# Side-chain replacements in a nanobody against an *Achromobacter* HEAT repeat protein

The surface covered by the nanobody was a largely helical face of a HEAT repeat-containing protein from *Achromobacter* sp. MFA1 R4, where nonpolar side chains lay among charged and polar ones. The target sequence may represent a single domain of that protein.

Target sequence: MANLYTKSEIERLLGSTDRSVVADALLNLCFNSDDPEWILDKCIQAIKDGGDDEIKGLAITCIGHVARMHKRIDRNRVMPILDRELDNPVLSGRAQDALDDIDQFVE

Starting nanobody (VHH, 117 residues): QVQLVESGGGLVQSGDSLRLSCTASGRSISLLYLGWYRQAPGKRRELVADISPDGRTNYADSVKGRFTISRDNTKDTVYLQMNSLKPEDTAVYYCNALSAADFGEYWGKGTQVTVSS

Backbone model:
Amino acid sequence: MANLYTKSEIERLLGSTDRSVVADALLNLCFNSDDPEWILDKCIQAIKDGGDDEIKGLAITCIGHVARMHKRIDRNRVMPILDRELDNPVLSGRAQDALDDIDQFVE
Amino acid sequence: QVQLVESGGGLVQSGDSLRLSCTASGRSISLLYLGWYRQAPGKRRELVADISPDGRTNYADSVKGRFTISRDNTKDTVYLQMNSLKPEDTAVYYCNALSAADFGEYWGKGTQVTVSS
């Protein structure tokens, strides 16, 4: 009853040119979906496709949140992404926080 | 920019109840994703509960059935009702918020909960 958006609707919102719409869609999918692989797909896509460091930063934080909520994460998919963003002075703090979340919460 | 202030911690006995509050300023909580975390000395921080803007909740297995997270958007406050407290619940409890509006994550300074046997 509580799911207000389908995956298709979220994916359309992620394509918006309105940064606030994209940010809300990221947080919505991160907190409300029970499909951590799909959540990771969307976060990774936002990091790779984004020219906007604030959207990338939020997506990185959402990867950390997957670790917090689901206690499992596909390290092969996320580690190269996070390691690369450690070299970005704007995003390195968020990347380190997400790596810390993975270390702290994933079994 | 969101500031979070926790209150309601204290010393209680095993079996007691306690209600934590976290009041936000700088922004209405109506669009915030809110959570409670805890960290005991020498232990890793763990997620206790979270609540989305639309009211969906998640709980750690260790607190399910004993703790309830709720939000009151008119008071810009998120609550953690903690029932049947155990010594293992002793920790500093932190409020957390994620904001789509400014793309930020925010933490409170924490409130101590101590449960004696």
């Amino acid at each position: 009853m509580a799911n207000l958006y389908t995956k298709s609707e979220i994916e359309r919102l992620l394509g918006s040119t309105d940064r606030s719409v994209v940010a809300d869609a990221l947080l919505n999918l991160c907190f409300n979906s029970d499909d951590p692989e799909w959540i990771l797909d969307k976060c990774i896509q936002a990091i790779k496709d984004g020219g906007d460091d604030e959207i990338k930063g939020l997506a990185i934080t959402c990867i950390g949140h997957v670790a917090r909520m689901h206690k499992r994460i596909d390290r092969n998919r996320v580690m190269p992404i996070l390691d690369r963003e450690l070299d970005n002075p704007v995003l390195s703090g968020r990347a380190q926080d997400a790596l810390d979340d993975i270390d702290q919460f994933v079994e | 920019q969101v500031q979070l202030v926790e209150s309601g911690g204290g010393l209680v006995q095993s079996g007691d109840s306690l209600r934590l509050s976290c009041t936000a300023s700088g922004r209405s909580i109506s669009l915030l994703y809110l959570g409670w975390y805890r960290q005991a000395p020498g232990k890793r921080r763990e997620l206790v509960a979270d609540i989305s803007p639309d009211g969906r909740t998640n709980y750690a297995d260790s607190v399910k059935g004993r703790f309830t997270i709720s939000r009151d958007n008119t008071k810009d406050t998120v609550y953690l009702q903690m029932n049947s407290l155990k010594p293992e619940d002793t920790a500093v409890y932190y409020c957390n918020a994620l904001s789509a509006a400014d793309f930020g994550e925010y933490w409170g300074k924490g409130t101590q909960v101590t449960v004696s046997s």

Residues are numbered sequentially along each chain, not by an antibody scheme. All structures and outcomes here were computed, and no affinity was measured.

In the starting model, the binder's Tyr33 (CDR1) and Leu98 (CDR3) lay against target Leu27 and Phe31. Binder Tyr37 and Glu105 engaged target Arg68, while framework Arg44 hydrogen-bonded to the backbone of target Asp103 and Gln104. Each design was made from, and compared with, the best one so far, called the incumbent.

## 1. F103L

Predicted affinity fell with F103L, in CDR3, and the replacement was discarded. The binder's Phe103 had rested against target Arg19, Ala23, Glu54 and Ile55, with a backbone hydrogen bond to Arg94. Leucine kept all of this except the Arg19 contact, suggesting that an aromatic ring covered the site better than a smaller, branched side chain.

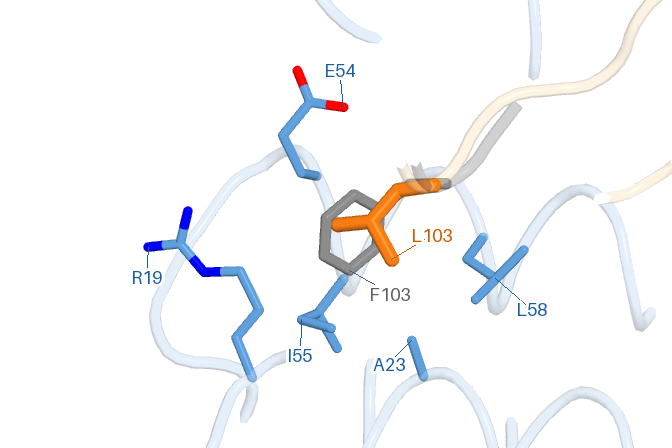
F103L near target Arg19, Ala23, Glu54 and Ile55, with the old side chain in gray, the new one in orange and target residues in blue. The close-ups each come from a single predicted structure, whose polar contacts are dashed; the text goes by what most predictions agree on, which may be fewer bonds.

## 2. G104Q

G104Q, also in CDR3, was predicted to be harmless but no improvement, so the incumbent stood. Glycine and glutamine both only grazed target Arg94. The added amide apparently found no partner.

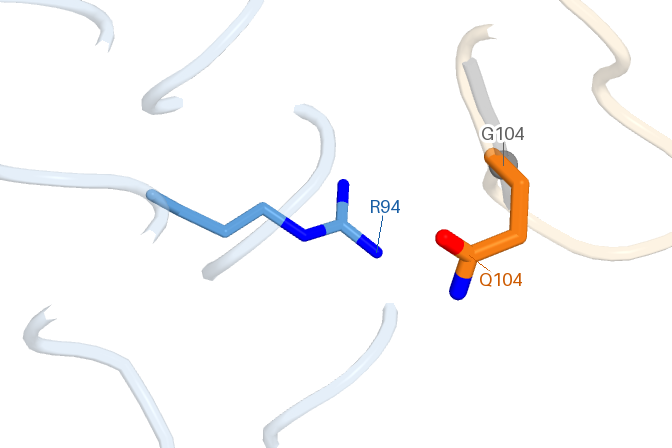
G104Q beside target Arg94.

## 3. D50A+S52E+N96L+L98I

With D50A+S52E+N96L+L98I, spanning CDR2 and CDR3, predicted affinity fell sharply and the set was dropped. In the incumbent, binder Asp50 had touched target Phe31, and Leu98 both Leu27 and Phe31, while Ser52 and Asn96 had only skimmed target Asn32 and Arg68, respectively. The new complex could not be modelled with confidence, so no particular replacement could be blamed.

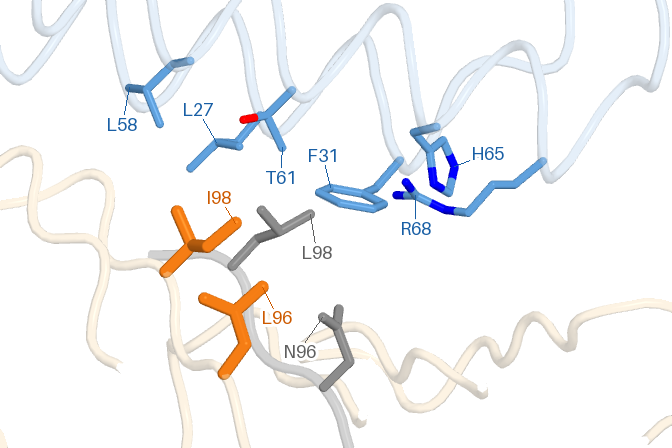
L98I and N96L with target Leu27, Phe31, His65 and Arg68.

## 4. L98I

On its own, L98I left predicted affinity about level and was not retained. Isoleucine met target Leu27 and Phe31 as leucine had, so this nonpolar patch seemed to accept either branching pattern. The loss in design 3 was therefore unlikely to stem from L98I alone.

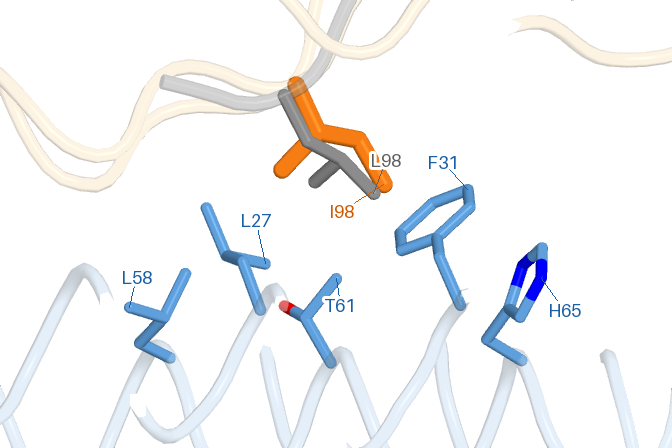
L98I beside target Leu27 and Phe31.

## 5. S52M

The CDR2 replacement S52M was predicted to be helpful, and this design became the incumbent. Where serine had scarcely reached target Asn32, methionine lay against both Asn32 and Phe31. Its long, flexible side chain probably buried more surface, enough to outweigh binder Arg56 no longer packing against Asn32.

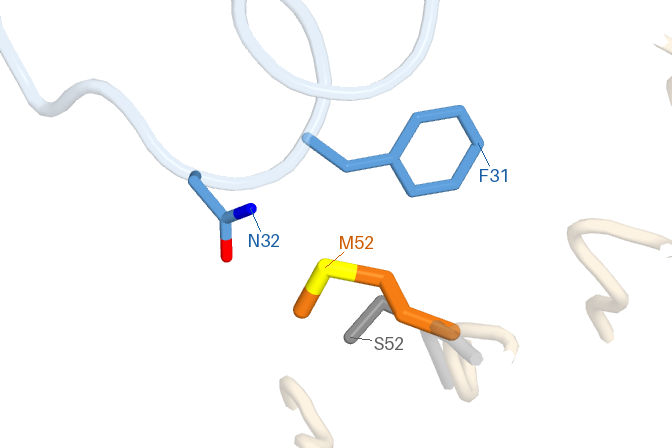
S52M with target Phe31 and Asn32.

## 6. M52D+N58M+L98I+A101G

Predicted affinity rose with M52D+N58M+L98I+A101G, and the whole set was carried forward. In CDR2, Asp52 traded methionine's packing for a hydrogen bond to target Asn32, and Met58 settled against target Met69, which asparagine had only brushed. In CDR3, Ile98 kept the Leu27 and Phe31 contacts, and position 101 still had no lasting partner.

Elsewhere, binder Leu47 reached target Arg68, and binder Asp50 formed a hydrogen bond to target His65. Better polar pairing and nonpolar contact between the methionines were plausible contributors, but neither was isolated.

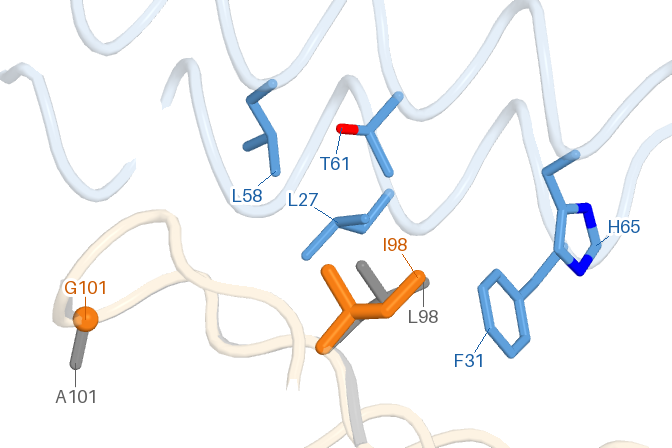
L98I and A101G, with target Leu27, Phe31 and His65.

## 7. Y33I+R56Y+G104Y+E105D

Y33I+R56Y+G104Y+E105D was predicted to be very harmful and was rejected. The incumbent's Tyr33 had hydrogen-bonded to the side chain and backbone of target Asp24 while lying against Leu27, Asn28 and Phe31. Binder Arg56 had touched target Leu4, Gly104 had grazed Arg94, and Glu105 had formed a salt bridge with Arg68.

No reliable binding geometry emerged. Isoleucine lacks tyrosine's hydroxyl and aspartate has less reach than glutamate, but these remained only possible causes.

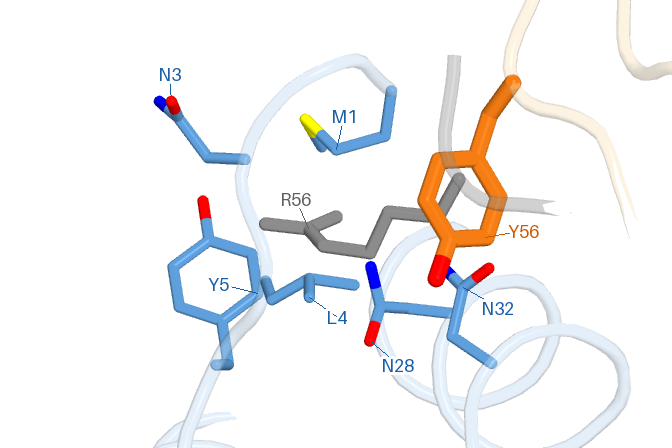
R56Y near target Leu4, Asn28 and Asn32.

## 8. D52R+R56K+M58N+S99D

A large fall in predicted affinity followed D52R+R56K+M58N+S99D, leaving the incumbent in place. Binder Arg52 gave up the hydrogen bond to target Asn32, instead lying against Phe31 and bonding to its backbone. Lys56 lost target Leu4 and only skirted Asn32, Asn58 hardly reached Met69, and Asp99 in CDR3 was as marginal to Leu27 as serine had been.

Binder Tyr33 also lost its hydrogen bond to the target Asp24 side chain and its contact with Asn28, and framework Arg45 parted from target Phe105. The damage thus appeared to spread beyond the replaced positions.

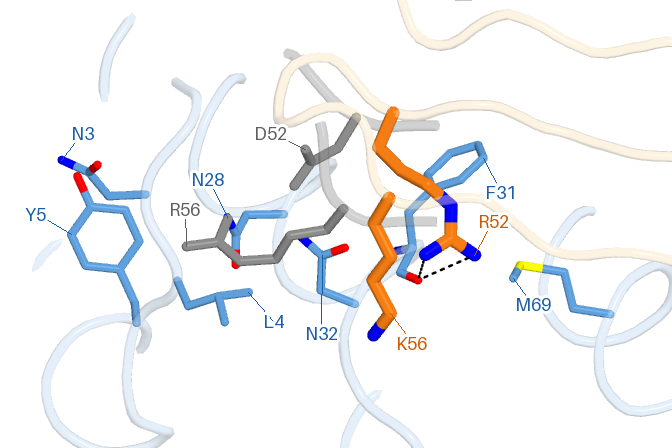
R56K and D52R with target Leu4, Phe31 and Asn32.

## 9. I51H

I51H, in CDR2, was predicted to be neutral and was not adopted. Isoleucine had just reached target Phe31, whereas histidine made no stable contact. Binder Asp54 gained a contact with target Asn3, while binder Arg44 lost its bond to the Asp103 backbone and Leu47 left Arg68. Position 51 seemed to contribute little directly.

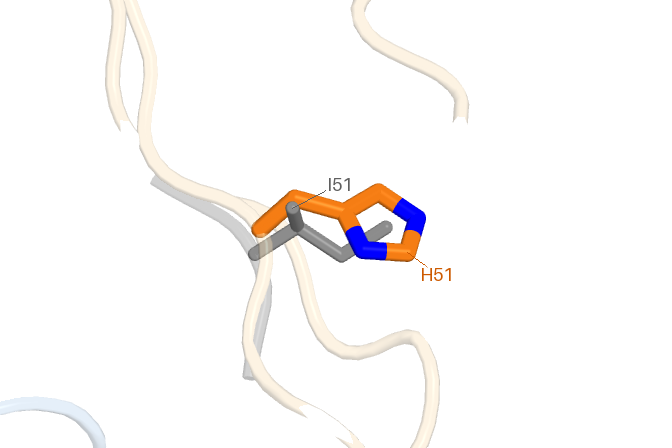
I51H, with no target residue close enough to be drawn.

## 10. Y33F+R56D+I98Y+F103Y

Predicted affinity fell steeply for Y33F+R56D+I98Y+F103Y, and none of these replacements was kept. They removed the Tyr33 hydroxyl that could bond to target Asp24, reversed the charge beside target Leu4, put a bulky ring where isoleucine had met Leu27 and Phe31, and added a hydroxyl to the ring by Arg19 and Ile55. The modelled placement was too uncertain to show which mattered.

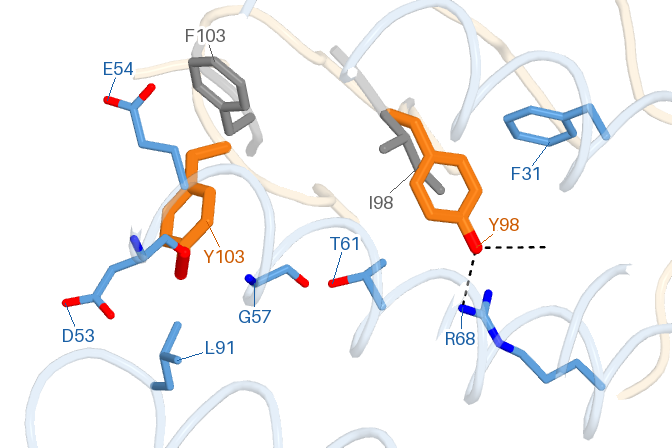
F103Y and I98Y with target Phe31, Glu54, Thr61 and Arg68.

## 11. P53R

P53R, in CDR2, raised predicted affinity and gave a new incumbent. Proline had made no persistent contact, but arginine lay against target Asp24 and formed a salt bridge with it. Pairing a long, positive side chain with this carboxylate probably explained the gain, which came although binder Leu47 lost contact with target Arg68 and binder Ala100 with target Ala23.

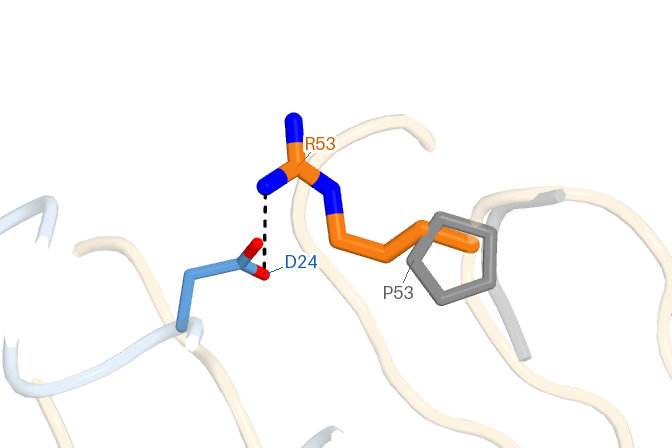
P53R with target Asp24.

## 12. G104Q

In the new background, G104Q was predicted to be harmless, again without benefit, and glycine stayed. Either residue remained at the fringe of target Arg94. A new contact between binder Arg56 and target Met1 brought no evident advantage.

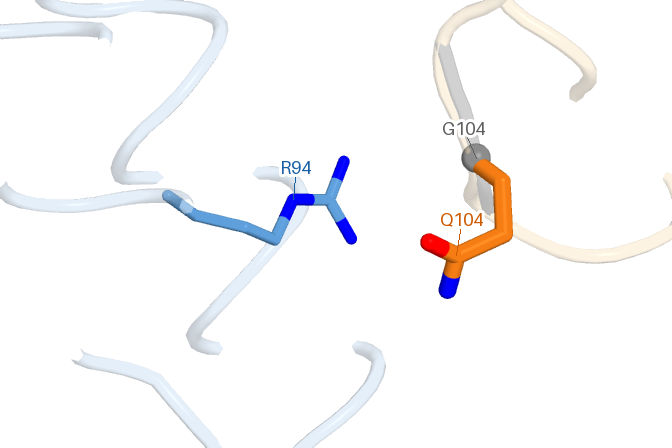
G104Q next to target Arg94.

## 13. R56H

Predicted affinity was essentially unchanged by R56H, so the incumbent kept arginine. Histidine preserved the packing against target Leu4 and Asn32 and added a hydrogen bond to Asn32, while binder Asp54 lost touch with target Ala2. A full positive charge seemed unnecessary at this CDR2 position.

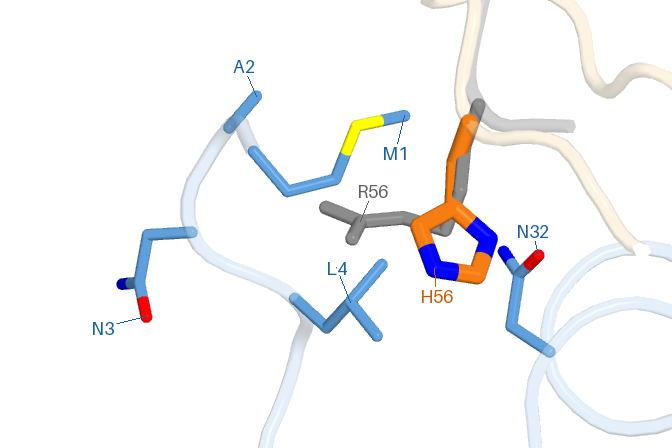
R56H with target Ala2, Leu4 and Asn32.

## 14. R53G

R53G was predicted to be harmful and was set aside. Glycine abolished both the salt bridge and the packing with target Asp24, and binder Tyr33 also stopped packing against that residue. Since glycine and proline both fared worse than arginine, the benefit in design 11 probably came from the arginine side chain rather than from simply freeing the backbone of proline.

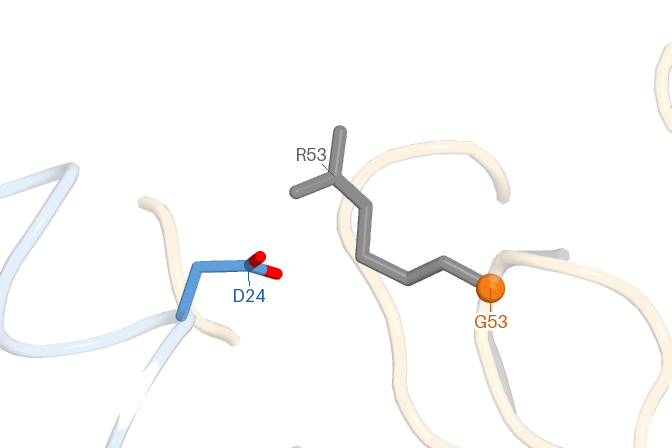
R53G with target Asp24.

## 15. D52S+R53P+D54G+I98L

For D52S+R53P+D54G+I98L, predicted affinity fell a long way and the incumbent remained. Binder Ser52 lost the hydrogen bond to target Asn32 and only brushed Phe31, Pro53 lost Asp24, and Gly54 lost Ala2. Binder Tyr33 also shed its bonds and packing with target Asp24.

Leu98 added target Thr61 to its contacts, binder Arg56 bonded to the Asn32 backbone, and binder Ala100 and Phe103 reached target Ala23 and Leu58, respectively. These gains did not compensate. Weaker engagement of Asp24 was a likely factor, consistent with designs 11 and 14.

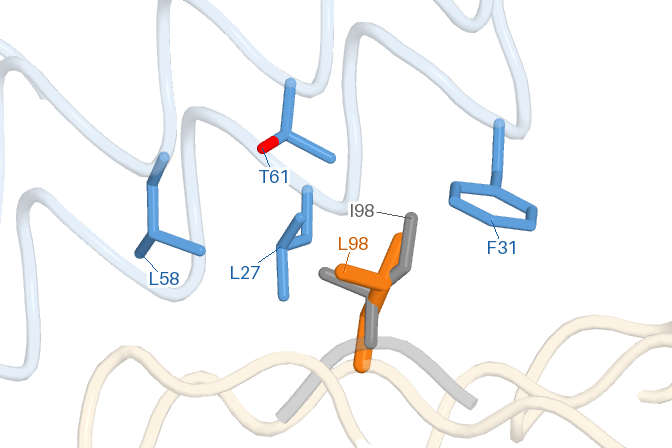
I98L with target Leu27, Phe31, Leu58 and Thr61.

## 16. D54I+R56K+I98L+F103Y

D54I+R56K+I98L+F103Y lowered predicted affinity and was not taken forward. Binder Ile54 drew back from target Ala2, and Lys56 lost Leu4 while keeping Asn32 and bonding to its backbone. Leu98 and Tyr103 reproduced their predecessors' contacts. Binder Ala100 regained target Ala23, but Arg53 no longer packed against target Asp24. A looser CDR2 interface may have been responsible, although the replacements were not separated.

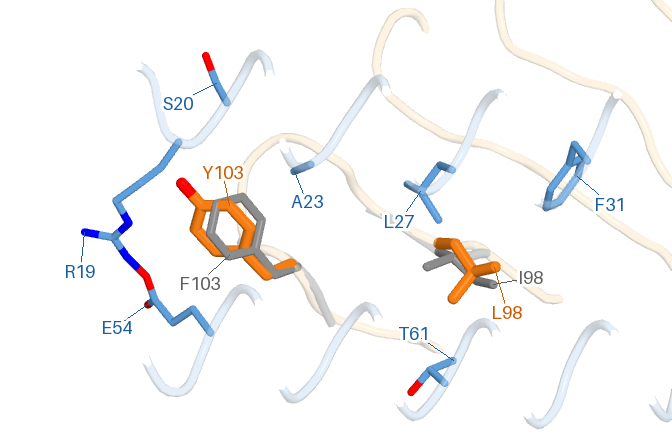
F103Y and I98L with target Arg19, Ala23, Leu27, Phe31 and Glu54.

## The final design and what the target favored

Design 11 was the best overall, with a confidently modelled interface and a predicted affinity far above that of the starting nanobody. Relative to the start, it carried S52D+P53R+N58M+L98I+A101G.

Final sequence: QVQLVESGGGLVQSGDSLRLSCTASGRSISLLYLGWYRQAPGKRRELVADIDRDGRTMYADSVKGRFTISRDNTKDTVYLQMNSLKPEDTAVYYCNAISAGDFGEYWGKGTQVTVSS

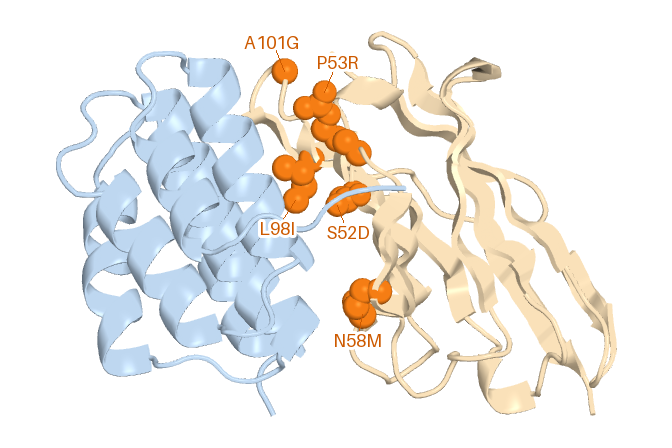
The final complex, with the target in pale blue, the binder in pale orange and side chains that differ from the start as orange spheres.

The clearest preferences in the predictions were arginine at binder position 53, paired with target Asp24, and phenylalanine over leucine at 103, spanning target Arg19, Ala23, Glu54 and Ile55. At 52, methionine improved on serine, while an aspartate bonded to target Asn32 and a methionine at 58 against target Met69 were favored as part of a group. Either leucine or isoleucine at 98 suited target Leu27 and Phe31. Positions 51, 56 and 104 tolerated the single replacements tried.

The modelled interface also rested on binder Tyr33 at target Asp24, Leu27 and Phe31, Asp50 at target His65, Tyr37 and Glu105 at target Arg68, and framework Arg44 and Arg45 near the target's C terminus. None was replaced alone, so their value was inferred mainly from contacts. The predictions favored preserving these pairings, and argued against trading the ring at 103 for leucine, removing the arginine at 53, or combining replacements that loosened the hold on target Asp24.